Side-chain edits to a nanobody against a glutathione S-transferase

Target, the C-terminal domain of glutathione S-transferase from Dirofilaria immitis: NNAETSYVDMFYEGIRDLHSKYTRMIYEAYETQKDPFIKNILPQELAKLEKLLATRDNGKNFILGDKISFADYVLFEELDVQQILDPHCLEKFPLLKAFHQRLGDKPKIKEYCAKRNASKM

Starting binder, a nanobody (VHH) of 123 residues: QVQLVESGGGLVQPGGSLRLSCAASGFPISLEQMTWVRQAPGKGPEWIATILYRGGIFYDDSTKGRFTISRDNAKNTLYLQMTSLKPEDTALYYCAKFFFLIPGGTVLSFDYRGPGTQVTVSS

A model of the two together, with the target as the first chain:
Amino acid sequence: NNAETSYVDMFYEGIRDLHSKYTRMIYEAYETQKDPFIKNILPQELAKLEKLLATRDNGKNFILGDKISFADYVLFEELDVQQILDPHCLEKFPLLKAFHQRLGDKPKIKEYCAKRNASKM
Amino acid sequence: QVQLVESGGGLVQPGGSLRLSCAASGFPISLEQMTWVRQAPGKGPEWIATILYRGGIFYDDSTKGRFTISRDNAKNTLYLQMTSLKPEDTALYYCAKFFFLIPGGTVLSFDYRGPGTQVTVSS
């Protein structure tokens, strides 16, 4: 419905904002911008995503409700990426942390991760 | 500057194969979500396949098994291998950087796309 579409759109925009800042830092300015990104930018962007997650079912389910969707995979991948950069980045964001753990334990996500890890190129 | 340029399209008979390429510049594709989309005349965009930046791959059910997405990070190039082509696969095929789907597989938006390469399947 319209409310669900608007909600998921805000998630995608939040993920896009975070990811574009991350890739710009990596590709264009890693040596000078890594530490400012980890210290300032990353927590600010994750806080936005934490707030969005809290507005629906207190962050206890999939982004669109009780069924997994593409949005969940996109968020899961983003949180993986940021934790590789800073393993402690989710410590102040309990809903995002629980979301990542909860999805990582799902058989469909485990199958997805196994296929992802086996892919070449 | 971000640039995506597709190639490899053409006229092919039913049952044939084509390999599409998407050369990216201005960013490393290994850090981005990369997607193939097609659009036939008079229809909306159709999602085909996505490779996520950690290598996870998703396909639309209608082309699964016939089309394969891949990338070569060293060449900064995305590929779509198409086999068992049918007339209904006729469309403009383009790659996209970071795109969104809503439930049901409808394409919502994307950051950048290339101009596309035409695939025509006809006898």

The site lay mostly on target helices. In the starting design, the binder's CDR1 loop met target H19, T23, I26 and Y27. CDR2 covered a mixed surface that included aromatic Y73 and Y112 and acidic E77, E78 and D80, while CDR3 reached target Y12, I15, R16, L64 and F70. Residues are numbered sequentially along each chain, not by an antibody scheme.

All structures and binding outcomes here came from computation, and none was measured.

Trial 1. Y53F edited a CDR2 tyrosine that rested against target H19, E77 and V81 and hydrogen-bonded to the side chain and backbone of E78. With Y53F installed, the nanobody was predicted to be a superior binder to the starting design. The phenylalanine gave up the hydrogen bonds and lay against target I15, H19, E77 and E78. Burying a hydroxyl means stripping away its water, and the bonds to E78 may not have repaid that cost. This variant became the running best.

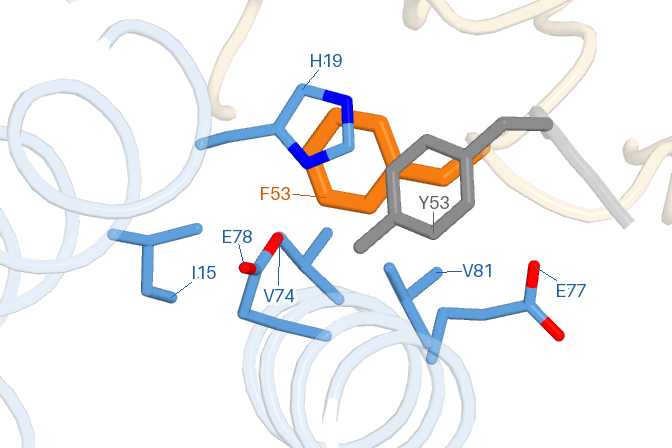
Y53F, with the old side chain in gray, the new one in orange, and target I15, H19, V74, E77, E78 and V81 in blue. Each close-up shows one of several predicted models, with close polar atoms joined by dashes; the text goes by what most predictions agree on, which may be fewer bonds.

Trial 2. R54D reversed the charge of a CDR2 arginine that touched target E77, V81, I84 and the like-charged R116, and whose backbone hydrogen-bonded to E77. The binder with R54D was expected to bind far less avidly than the running best. It could not be placed reliably on the target, so its contacts were unknown. An aspartate would plausibly be repelled by target E77 and D80, and would lack arginine's long stem for packing. R54 stayed.

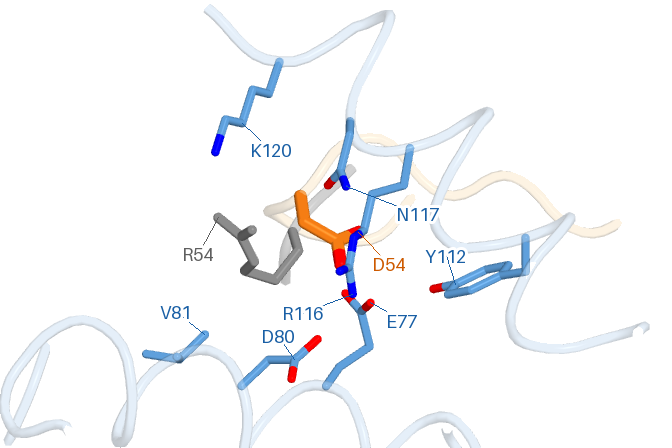
R54D, laid onto the earlier design's pose, with target residues including E77, D80, V81 and R116.

Trial 3. F58L replaced a CDR2 ring that sat against target F70, Y73 and Y112. The variant was compared with the running best, and its predicted binding was judged better. Leucine kept the same aromatic partners, while binder W47 gained contact with target F70, binder L52 traded F70 for Y112, and binder R54 reached D80. The smaller hydrophobic side chain probably let its neighbours settle more closely. F58L was carried forward with Y53F.

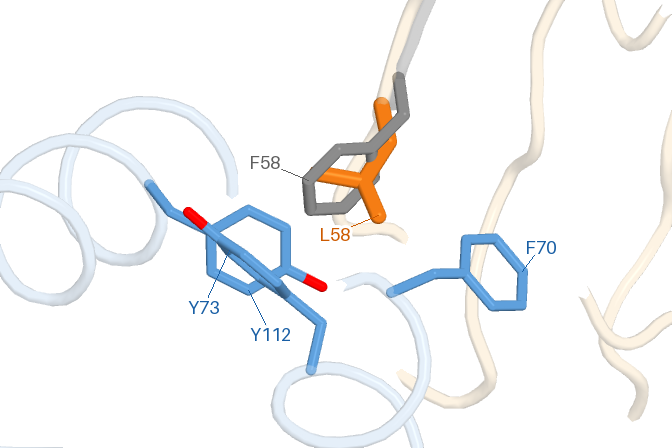
F58L beside target F70, Y73 and Y112.

Trial 4. F100Y added a hydroxyl to a CDR3 ring in contact with target V8, Y12, F70, A71 and V74. In the model, the binder ended up binding about as well as before. The tyrosine kept only Y12 of those partners but hydrogen-bonded to target D9, and the backbone of binder L101 bonded to Y12. New polar contacts may have roughly offset the lost packing. The edit was not kept.

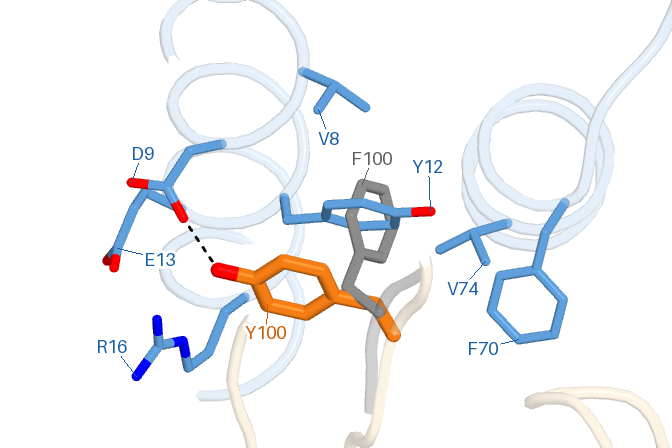
F100Y among target residues including V8, D9, Y12, F70 and V74.

Trial 5. F53H changed the CDR2 phenylalanine, which now lay against target I15, H19, V74, E77 and E78. Relative to the running best, computed binding deteriorated sharply. Histidine behaved much like the original tyrosine, touching target H19, E77 and V81, hydrogen-bonding to E78 and missing I15. Both polar rings trailed phenylalanine, suggesting that this pocket rewarded nonpolar packing more than a bond to E78. F53 was retained.

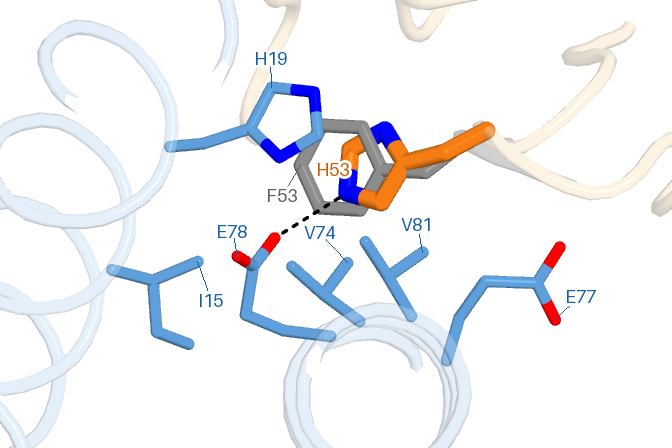
F53H with target I15, H19, V74, E77, E78 and V81.

Trial 6. G56W put a large ring on a CDR2 glycine that only grazed target E77, Y112 and R116. The edit seemed to hurt predicted binding. Tryptophan spread across target Y73, F76, E77, I109 and Y112, but binder L52 and L58 lost contact with Y112, and binder R54 lost its packing against D80. The ring apparently made its contacts at its neighbours' expense, and the edit was dropped.

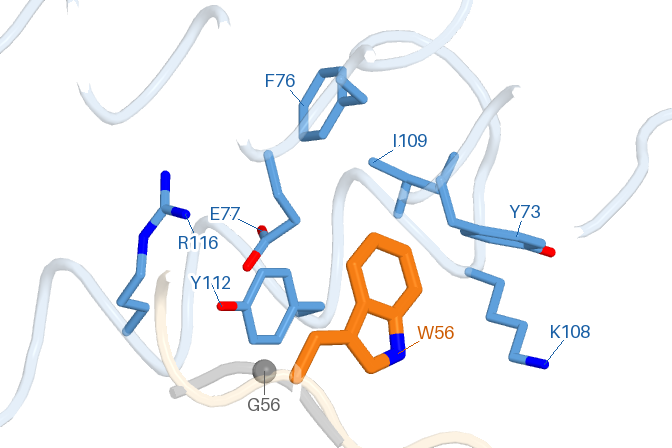
G56W with target residues including Y73, F76, E77, I109 and Y112.

Trial 7. F99V shortened a CDR3 residue that leaned on target F70. With F99V installed, the nanobody was modelled as a superior binder to the running best. Valine still met F70. Next to it, binder F100 moved from target V8, F70 and A71 toward D9 and E13, and the backbone of binder L101 gained a hydrogen bond to target Y12. The compact, branched side chain may have let the loop sit more comfortably. F99V joined Y53F and F58L in the running best.

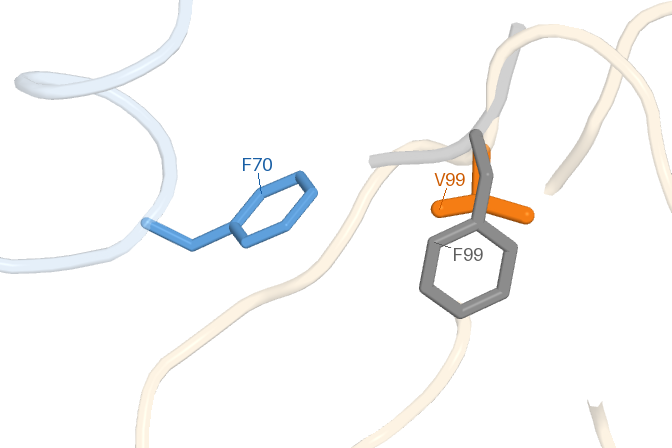
F99V next to target F70.

Trial 8. E32L removed the charge from a CDR1 glutamate that now made only glancing contact with target H19 and T23. The binder with E32L was expected to bind much less avidly than the running best. Leucine found no stable partner on the target. Nearby, binder L31 gained target I26, while in CDR3 V99 lost target F70 and F100 lost D9 and E13. The glutamate's own contacts did not explain so large an effect, though it may have helped position the loops. E32 stayed.

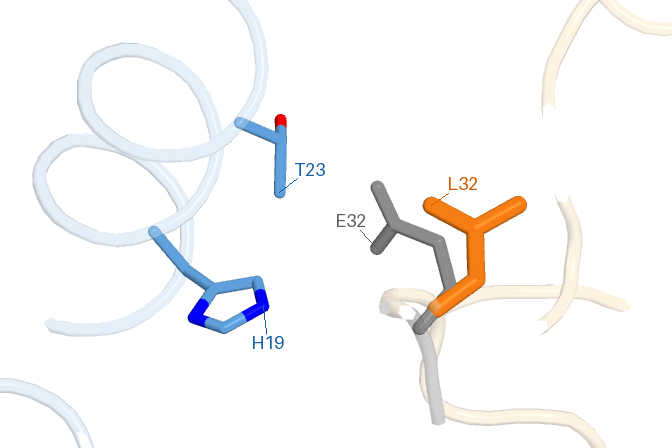
E32L near target H19 and T23.

Trial 9. I102Y enlarged a CDR3 residue that lightly brushed target T5 and V8. Set against the running best, the variant's computed binding was judged equivalent. Tyrosine lay against target E4, T5, V8 and L64 and hydrogen-bonded to E4 and the backbone of N1, while binder F100 lost target D9. Contacts at the end of the target chain, probably exposed to water, may have been worth little. The running best kept I102.

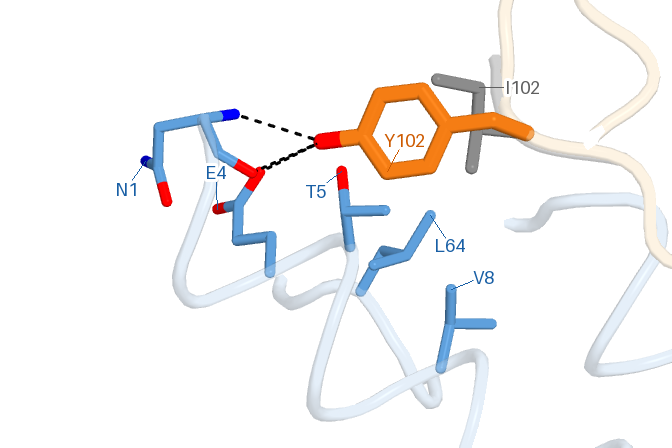
I102Y with target N1, E4, T5, V8 and L64.

Trial 10. G56T gave a small, branched side chain to the glycine that skimmed target E77, Y112 and R116. The binder ended up binding worse in the prediction. Threonine hydrogen-bonded to target E77, touched Y112 and bonded to it through its backbone, but binder L58 lost Y112. As with tryptophan, added contacts did not pay, perhaps because the loop needed glycine's small size or backbone freedom. The edit was set aside.

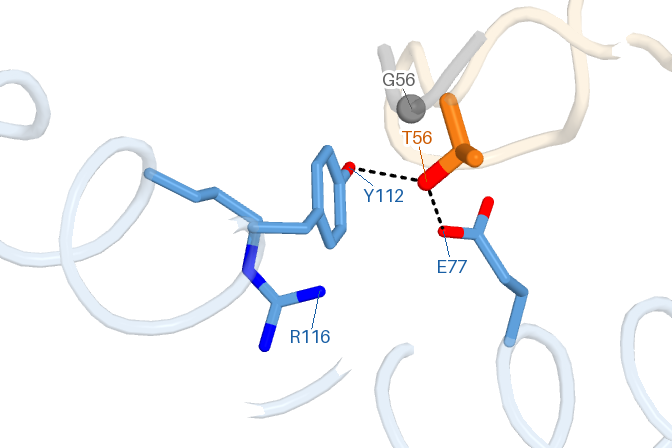
G56T beside target E77, Y112 and R116.

Trial 11. E32T placed a short, neutral, polar residue where the CDR1 glutamate brushed target H19 and T23. Relative to the running best, predicted binding deteriorated greatly. Threonine made the same faint contacts, yet binder V99 again lost target F70, and F100 lost D9 and E13. Since polar and nonpolar replacements shifted CDR3 contacts alike, glutamate's charge or length may have mattered indirectly. E32 was retained.

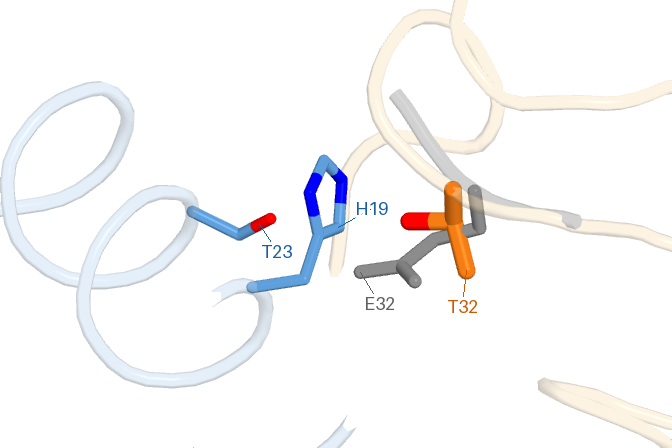
E32T near target H19 and T23.

Trial 12. G56E introduced an acid at the glycine bordering target E77, Y112 and R116. This edit seemed to hurt modelled binding badly. The glutamate met target Y73 and Y112, with a backbone hydrogen bond to the latter, but its charge sat close to E77. Binder R54, L58 and D111 lost packing against target D80, Y112 and R16, respectively. Repulsion probably added to the cost of replacing glycine, and the edit was not kept.

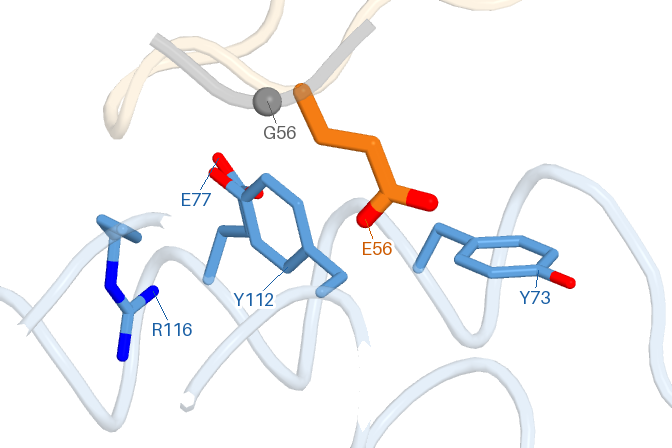
G56E with target Y73, E77, Y112 and R116.

Trial 13. L58W enlarged the CDR2 leucine that nestled among target F70, Y73 and Y112. With L58W installed, the nanobody was predicted to be a far inferior binder. Tryptophan kept F70 and Y73 but lost Y112, and binder W47 parted from target F70. Leucine had now outranked both phenylalanine and tryptophan, which suggested limited room between the target's rings. L58 stayed.

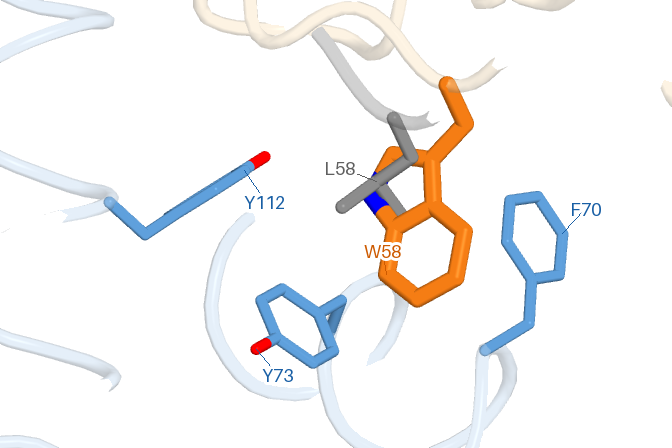
L58W beside target F70, Y73 and Y112.

Trial 14. G56S added a small polar side chain to the glycine at the fringe of target E77, Y112 and R116. The binder with G56S was expected to bind less avidly than the running best. Serine hydrogen-bonded to target E77, but binder R54 lost its salt bridge to D80, and CDR3 lost some packing. Even this modest addition carried a cost, consistent with a tight turn that favored having no side chain. G56 was retained.

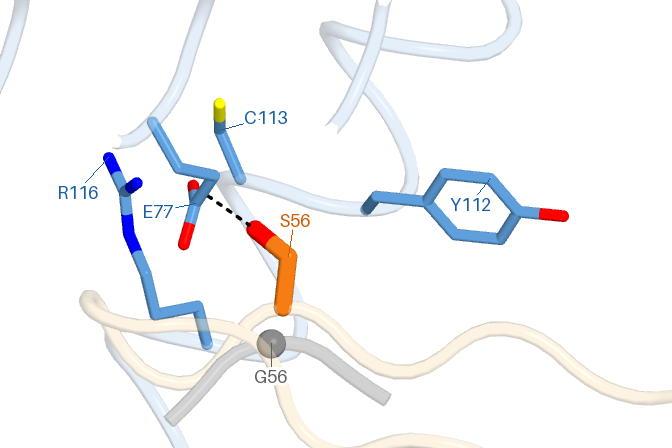
G56S with target E77, Y112, C113 and R116.

Trial 15. T50Y swapped a ring into CDR2 for a threonine that touched target F70. Compared with the running best, the variant's predicted binding was judged far worse. Tyrosine also touched F70, as binder L52 now did, but binder W47 and V99 both lost it. The bulky ring probably crowded a spot that several binder residues had shared. The edit was dropped.

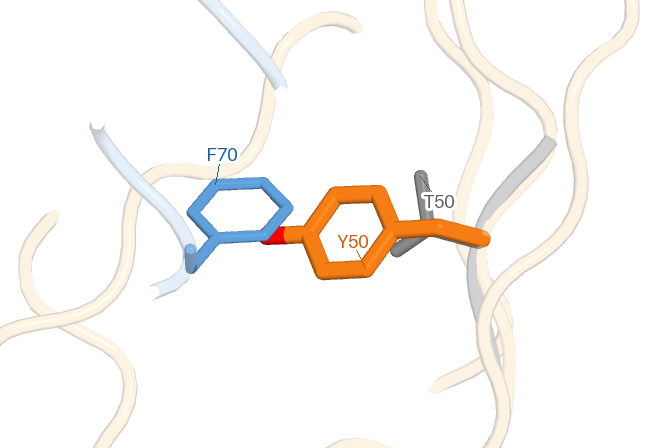
T50Y next to target F70.

The best design overall was Y53F+F58L+F99V. It was predicted to bind far better than the starting design, and its interface was modelled with confidence.

Final sequence: QVQLVESGGGLVQPGGSLRLSCAASGFPISLEQMTWVRQAPGKGPEWIATILFRGGILYDDSTKGRFTISRDNAKNTLYLQMTSLKPEDTALYYCAKFVFLIPGGTVLSFDYRGPGTQVTVSS

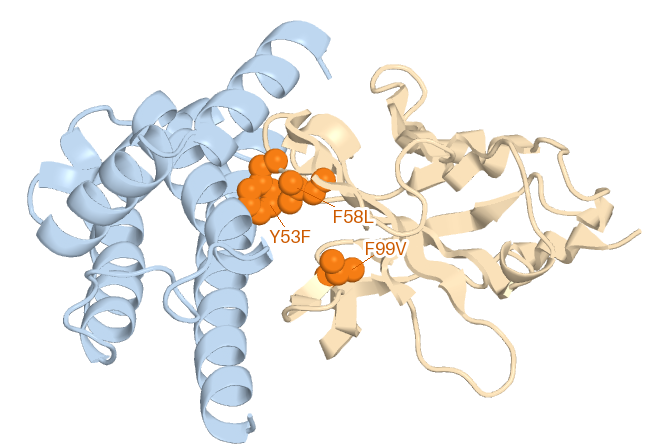
The whole final complex, with the target in pale blue, the binder in pale orange and the side chains of Y53F+F58L+F99V as orange spheres.

The predictions favored an interface carried mainly by CDR2 and CDR3. In CDR2, they preferred a nonpolar ring at binder position 53, against target I15, H19 and V74, and a long, positive arginine at 54, salt-bridged to target D80. Around target F70, they preferred modest side chains to aromatic rings: threonine at 50, leucine at 58 and valine at 99, which shared that residue with binder W47 and L101. In CDR3, phenylalanine and tyrosine served about equally at position 100 against target Y12. Binder F98 and D111 met target R16, although neither was varied.

The predictions also favored keeping binder G56 and E32, despite their slight direct contact with the target. They argued against acids at 54 or 56 near the target's acidic patch, polar rings at 53 and extra bulk around target F70, and they gave no reason to choose a side chain merely because it added hydrogen bonds or contacts.